The target was cobalt-precorrin-7 (C(5))-methyltransferase from Lactobacillales.

Target sequence, possibly a single domain: MITVTGIGPGEETLVLNRVLDEIKQAEIVIGSTRQLEIVPSTFTGLKKELPKKLSELEDFLQQEKAKRIVLLASGEPLLYGIGNWLSNKFDEEEIQIIPGISSMQYLFSRLKLSMNDTYLTSSHGKEPNFDLILSLPKVALVTDEKIGPFQIAEEIRRRGLNRTIFIGENLSYPEEKIRTFNESTVPNEKYEMNVVVLLDEG

Starting nanobody, numbered sequentially along the chain: QLQLVESGGGLVQAGGSLRLSCTASGSVLVWGWFRQGPGKEREFVASILWHTGDAYYVDSVKGRFTISRDNAKNTLYLQMNSLKSEDTAVYYCAASEVRGDMGKTHWGKGTRVTVSS

Structure prediction before any mutation:
């Protein structure tokens, strides 16, 4: 049985109790170095670092799936996360998905903004549908190095549109930075792992 | 409708201190200070979440500058200590308001800080 479980945005207190219960029953726990820090010192099974290639992870999971495996996912496994990949590679009866608190949810909570009617998307790996998302009053994106906050702001400017832009970096970690901009003031810099919220300006 | 009024800029010698203020005429969600030096683009200095008081800084000012707010007076502060000539800039207060699902970012007119060596 392969259980993918969301561990929340980073802060220890935002890890759901169910995650610790699943780890207790696991024979193997898989995650990045940082994700594995949540595993209690009382765990006696195998702690395995996430391989760099998903093909290597798939091969390992196929070989070991008779054991109780916990795969750690940052935030929420089905929100542009490894849970989507797992669901495509394994039969439904071989997997279990346990939710977590996403970095998007966390940012909205920090800003005290309603998530109702928010369009959730990503620029990771491909260009977002700018025609669609810039027609909507409220959008949240996870981004990457190619299409990050500056590139999104440039596209808003190119279209002659106005947005209030919140950028949360390293959300819930000690390195957290939450800033506000408009389309003209987002700096061209390297951003850490981030969420962008776009609000239409009426 | 939201208006931001900065004050507290001036001429100061290197190593000295200044305190900037920014008063808002309405509710804000996230406040910030930005600055624009001669011939440079406007850059982020510090921000603060209105509700929690959690503050964030650009690395070049950490340990020297402190952002704070007074919710009763609806006023944002930037305490600038150990000033360097590189801190010479026009300092802008910025605030984001949200009404329902609509946002608006507001800017003050700026206050000049000159740090002489």
């Amino acid at each position: 049985m392969i259980t993918v479980t969301g561990i929340g945005p980073g802060e220890e207190t935002l890890v759901l109790n169910r995650v610790l219960d699943e780890i207790k029953q696991a024979e193997i726990v898989i995650g990045s170095t940082r994700q594995l820090e949540i595993v209690p010192s009382t765990f006696t099974g195998l702690k395995k670092e996430l391989p760099k290639k998903l093909s290597e992870l798939e091969d390992f999971l196929q070989q070991e799936k008779a054991k109780r495996i916990v795969l750690l996912a940052s935030g929420e496994p089905l929100l542009y996360g490894i849970g989507n990949w797992l669901s495509n590679k394994f039969d439904e009866e071989e997997i279990q998905i346990i939710p977590g608190i996403s970095s998007m949810q966390y940012l909205f909570s920090r800003l005290k903004l309603s998530m109702n009617d928010t369009y959730l998307t990503s620029s990771h790996g491909k260009e977002p549908n700018f025609d669609l998302i810039l027609s909507l009053p409220k959008v949240a994106l996870v981004t990457d190095e190619k299409i990050g906050p500056f590139q999104i702001a440039e596209e808003i400017r190119r279209r002659g549109l106005n947005r209030t832009i919140f950028i949360g970096e390293n959300l819930s970690y000690p390195e957290e930075k939450i800033r506000t901009f408009n389309e003209s003031t987002v700096p061209n810099e390297k951003y850490e792992m981030n969420v962008v919220v776009l609000l239409d300006e009426g | 409708q939201l208006q931001l009024v900065e004050s507290g800029g001036g001429l100061v010698q290197a190593g000295g201190s200044l305190r900037l203020s920014c008063t808002a005429s309405g509710s804000v969600l996230v406040w910030g200070w930005f600055r624009q030096g001669p011939g440079k683009e406007r850059e982020f200095v510090a921000s603060i979440l209105w509700h929690t008081g959690d503050a964030y800084y650009v690395d070049s000012v950490k340990g020297r500058f402190t952002i704070s707010r007074d919710n009763a007076k609806n006023t944002l502060y930037l305490q600038m200590n150990s000033l360097k000539s590189e801190d010479t800039a026009v300092y802008y207060c910025a605030a984001s308001e949200v009404r329902g699902d609509m946002g608006k970012t507001h800017w003050g007119k700026g206050t000049r800080v000159t740090v002489s060596s």

Nothing was measured experimentally; all structures and binding effects were computational predictions.

Round 1 tested D54E. In comparison to the starting nanobody, which served as the first reference, the mutant showed a predicted loss of affinity. The mutation kept the negative charge and lengthened the side chain by one methylene. Neither binder could be placed reliably on the target, so contacts offered no explanation.

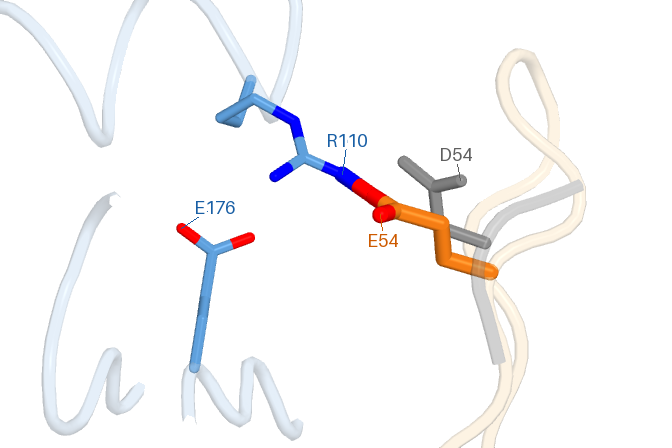
D54E, with the old side chain in gray, the new one in orange and target residues R110 and E176 in blue. Only one of the repeated predictions is pictured each time, with dashes for its possible hydrogen bonds; only those that persist from model to model count as bonds in the text.

In round 2, the M102R variant ranked higher than the reference for predicted binding. The complex now had a well-defined arrangement, in which R102 formed a salt bridge with target D200 and lay against D200 and G202. A positive side chain plausibly suited the target's acidic C-terminal end better than neutral methionine did. This variant became the reference.

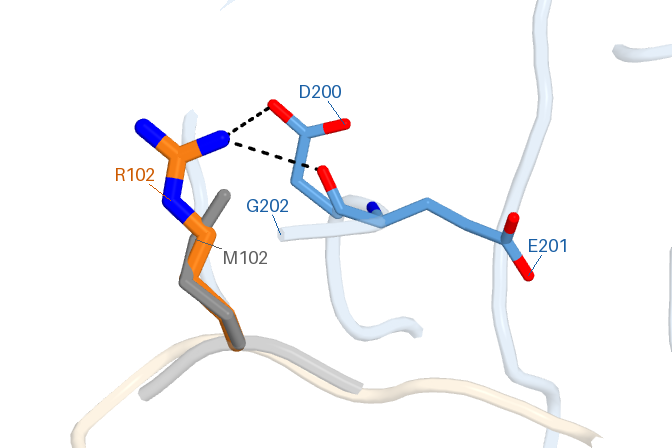
M102R beside target D200, E201 and G202.

Round 3 introduced G103L, flagged by the prediction as probably much looser than the reference. The backbone of binder G103 had hydrogen-bonded to the backbones of target D200 and G202, whereas the leucine variant had no dependable placement. Such a close approach between main chains may have left no room for a side chain. Glycine stayed.

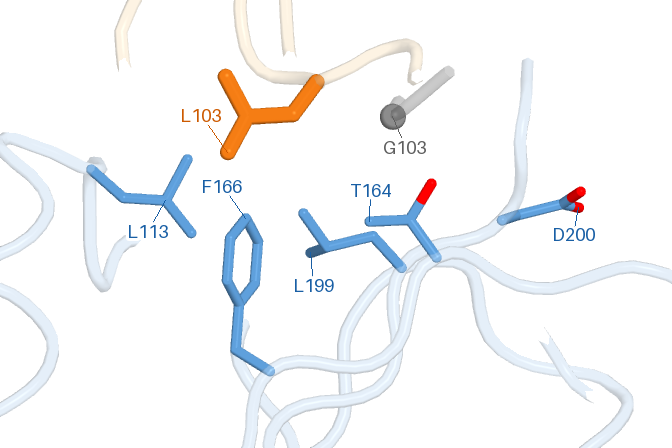
G103L among target L113, T164, F166, L199 and D200.

In round 4, the G103P variant lost to the reference on predicted affinity and was dropped. Its position on the target was also uncertain. Proline lacks an amide hydrogen and restricts the backbone, and either property could have disturbed the pairing that glycine made with target D200 and G202.

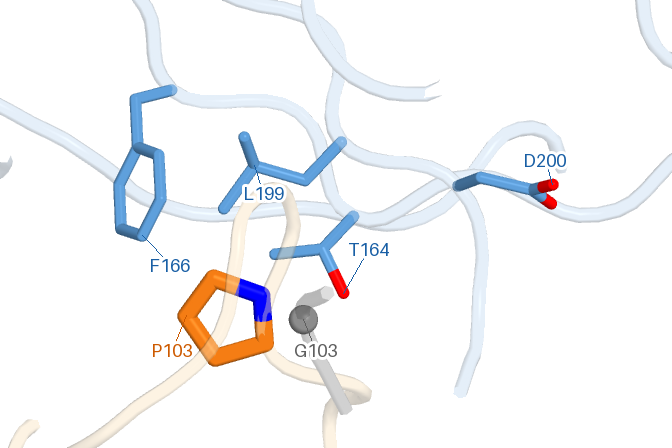
G103P laid onto the earlier design's pose, with target T164, F166, L199 and D200.

In round 5, T105F was predicted to favor complex formation strongly. Binder T105 had only grazed target T164, T180, F181 and E201. F105 settled against target T180, F181 and N182, and its backbone hydrogen-bonded to T164. The larger ring probably covered surface at the end of the target strand that threonine could hardly reach. The new reference carried M102R and T105F.

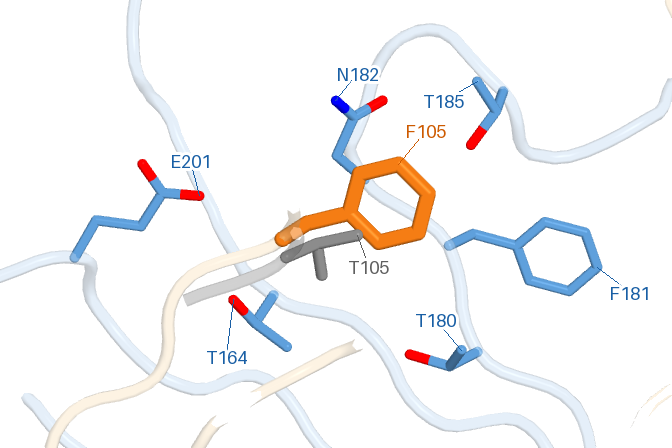
T105F with target T164, T180, F181, N182, T185 and E201.

In round 6, the modelled affinity conferred by S96L trailed that of the reference by a wide margin. Binder S96 had touched target F166 and T180 and hydrogen-bonded to T180. Leucine touched T164 and F166 but had no hydroxyl for that bond. Binder F34 and F44 gained contacts, while L29, V30 and S47 lost theirs with target L111, F166 and I178, respectively. The added bulk seemed to have shifted the interface, and serine was kept.

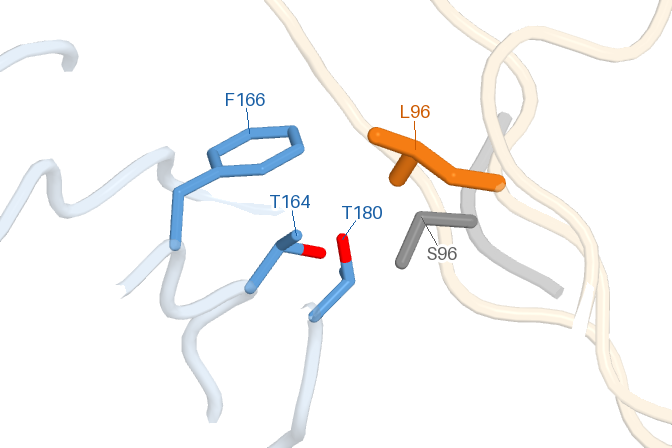
S96L near target T164, F166 and T180.

In round 7, the binder carrying V30S showed essentially no change in predicted affinity. Valine had rested on target F166 and T180, and serine hydrogen-bonded to T180 instead. Elsewhere, binder F34 and F44 gained packing, S47 and Y56 lost hydrogen bonds, and D54 came near the like charge of target E176. Gains and losses apparently cancelled, and the reference kept valine.

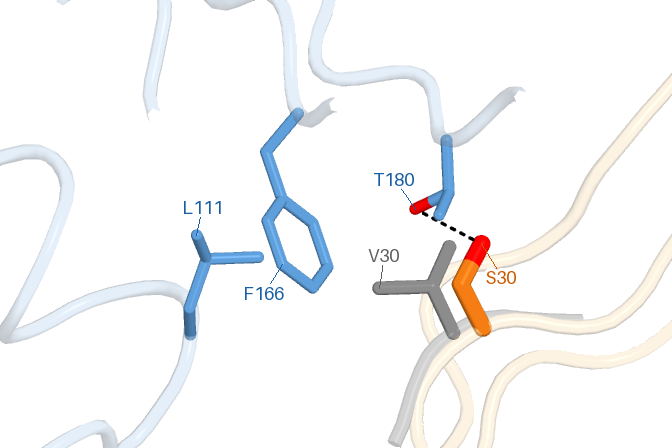
V30S with target L111, F166 and T180.

In round 8, the V30E variant ranked lower than the reference for computed binding and was set aside. Glutamate lay along target R179 and T180 and hydrogen-bonded to both the backbone and side chain of T180, but gave up valine's contact with F166. Binder S47 and Y56 again lost hydrogen bonds. Since the serine variant had tolerated similar losses, the cost more likely came from glutamate's charge or size.

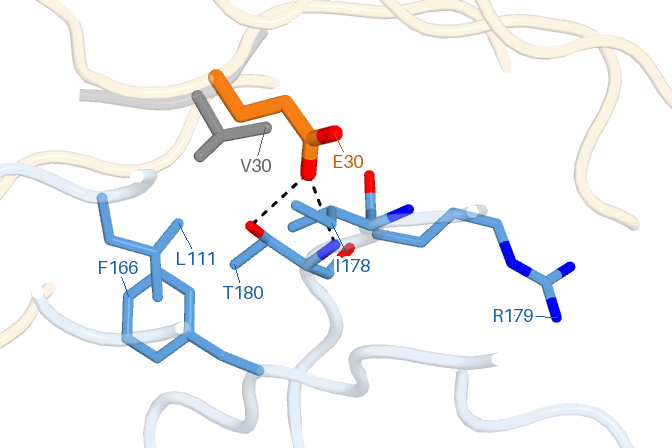
V30E with target L111, F166, I178, R179 and T180.

Round 9 tested L49W, flagged as probably far looser than the reference in the prediction. Binder L49 had nestled against target R110 and I178, but no trustworthy arrangement emerged with tryptophan. The indole may have been too large for that space. Leucine remained.

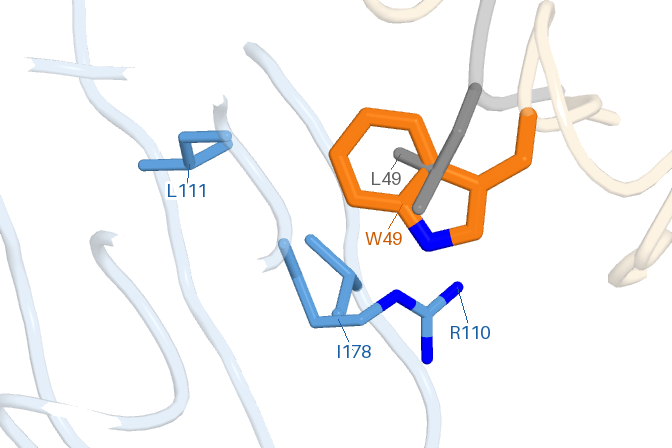
L49W beside target R110, L111 and I178.

In round 10, the R102T variant lost to the reference on expected affinity. Threonine still touched the target's tail at E201 and G202, but the salt bridge to D200 was gone. Together with the earlier methionine comparison, this suggested that arginine's charge and reach mattered here. R102 was retained.

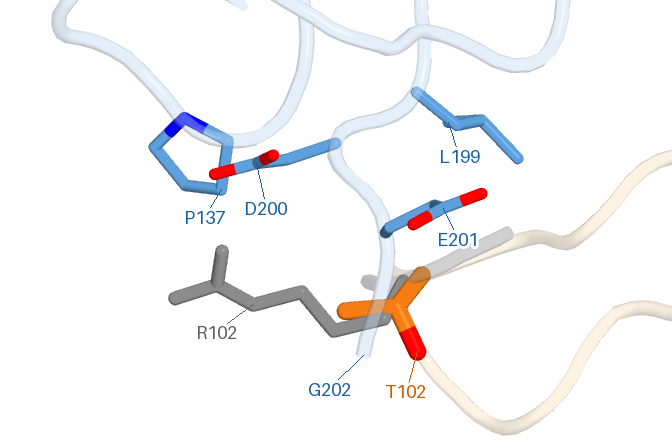
R102T with target P137, L199, D200, E201 and G202.

In round 11, G103N was predicted to disfavor complex formation strongly and was discarded. In the reference, G103 bonded backbone to backbone with target D200; the mutant could not be positioned with confidence. A polar replacement had now fared poorly alongside leucine and proline, pointing to a need for glycine's small size or backbone freedom.

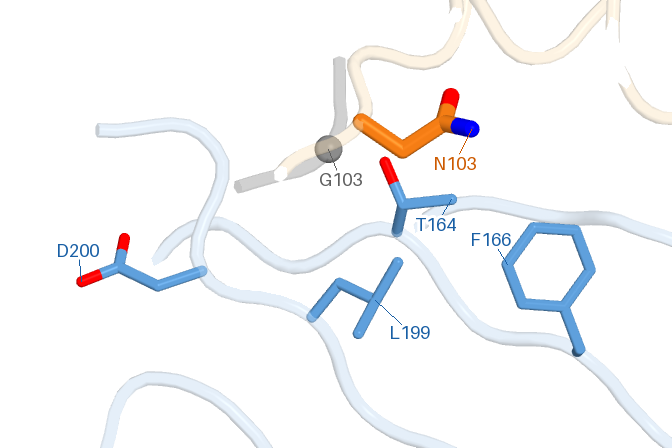
G103N near target T164, F166, L199 and D200.

In round 12, the computed affinity conferred by V30D fell far behind that of the reference. Aspartate hydrogen-bonded to target T180 as glutamate had, and likewise lacked the F166 contact. Binder L49 and Y56 lost interactions with target R110, and binder S47 lost its bond to target I178. A carboxylate probably sat poorly on this partly nonpolar patch, especially on a short side chain with little reach toward solvent. Valine stayed.

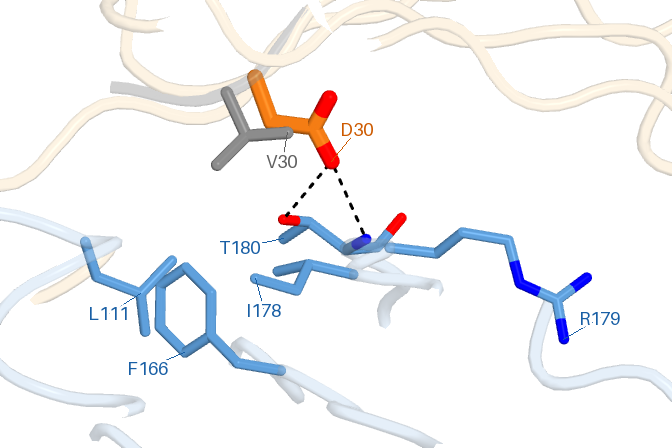
V30D with target L111, F166, I178, R179 and T180.

In round 13, the binder carrying D54Y showed a large predicted loss of affinity compared with the reference. D54 had formed a salt bridge with target R110, whereas tyrosine merely leaned on that arginine. Losing the charge pair was the likely cost, although D54E, tested in the starting background, hinted that length mattered too. Aspartate was kept.

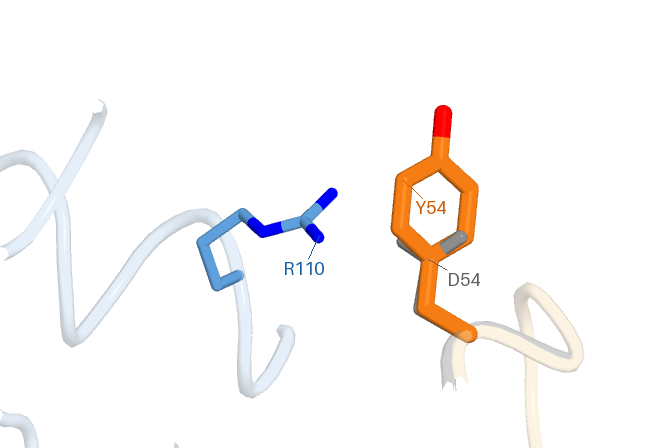
D54Y beside target R110.

Round 14 combined V30S, L49F and R102H. Benchmarked against the reference, the variant ranked lower for predicted binding. Binder S30 again traded packing for a hydrogen bond to target T180. F49 kept leucine's contacts with target R110 and I178 and added L111. H102 touched target D200, E201 and G202, with a hydrogen bond to D200 replacing the salt bridge. V30S had been neutral alone, so the other mutations were likelier causes, but their effects could not be separated. None was carried forward.

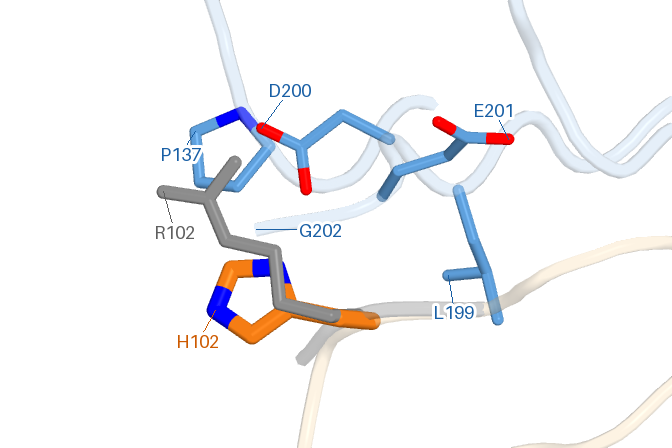
R102H with target P137, L199, D200, E201 and G202.

Round 15 combined L29I, T52Q and Y56F, a set flagged by the prediction as probably tighter than the reference. Binder I29 kept the contact with target F166 and exchanged L111 for L113. Where binder T52 had only brushed target R110, Q52 hydrogen-bonded to its backbone and rested on target K112. Binder F56 gave up tyrosine's hydrogen bonds to target R110 and E176 but still covered E176, K177 and I178. Binder F44, V98 and F105 also gained interactions with target K177, L113 and E201, respectively. No single mutation could be credited, and all three were adopted.

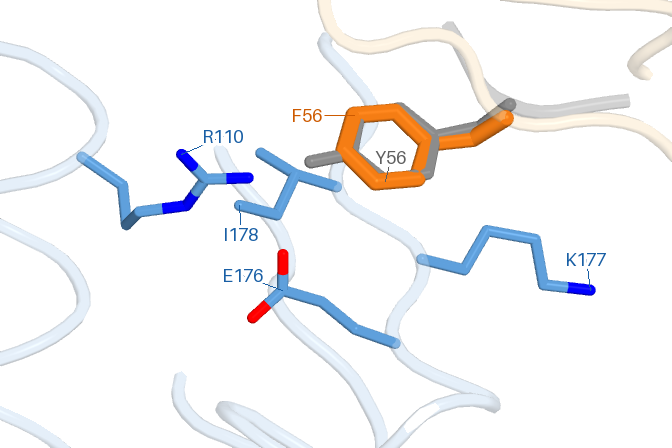
Y56F with target R110, E176, K177 and I178.

The best design in the series carried L29I, T52Q, Y56F, M102R and T105F, and ranked far above the start for predicted binding.

Its sequence: QLQLVESGGGLVQAGGSLRLSCTASGSVIVWGWFRQGPGKEREFVASILWHQGDAFYVDSVKGRFTISRDNAKNTLYLQMNSLKSEDTAVYYCAASEVRGDRGKFHWGKGTRVTVSS

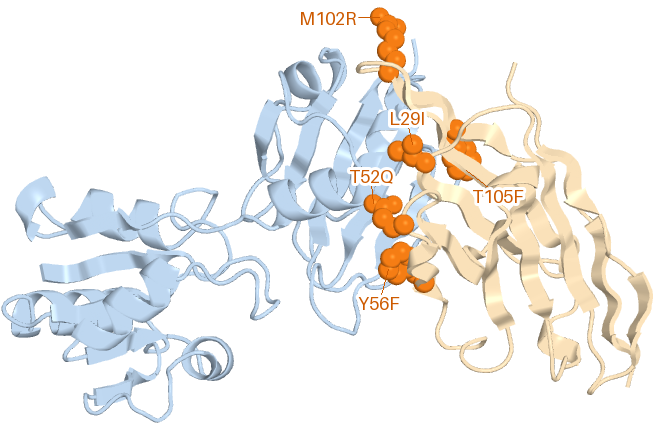
The whole final complex, with the target in pale blue, the binder in pale orange and side chains that differ from the start as orange spheres.

Overall, the predictions favored nonpolar coverage of the target's strands, with complementary charges nearby. The clearest gain came from an aromatic ring at binder position 105, over target T180 to N182. In the best design, binder I29, V30 and V98 gathered around target F166, while binder L49 and F56 met target I178 and binder Q52 reached the backbone of target R110. The preferred polar residues were a small serine at 96 for target T180, aspartate at 54 for target R110, and arginine at 102 near the acidic tail, although that arginine touched only target G202 in the final model. Glycine at 103 allowed backbone pairing with target D200, and position 30 accepted valine or serine. The predictions argued against replacing that glycine, placing an acid at 30, or adding bulk in the form of leucine at 96, tryptophan at 49 or tyrosine at 54.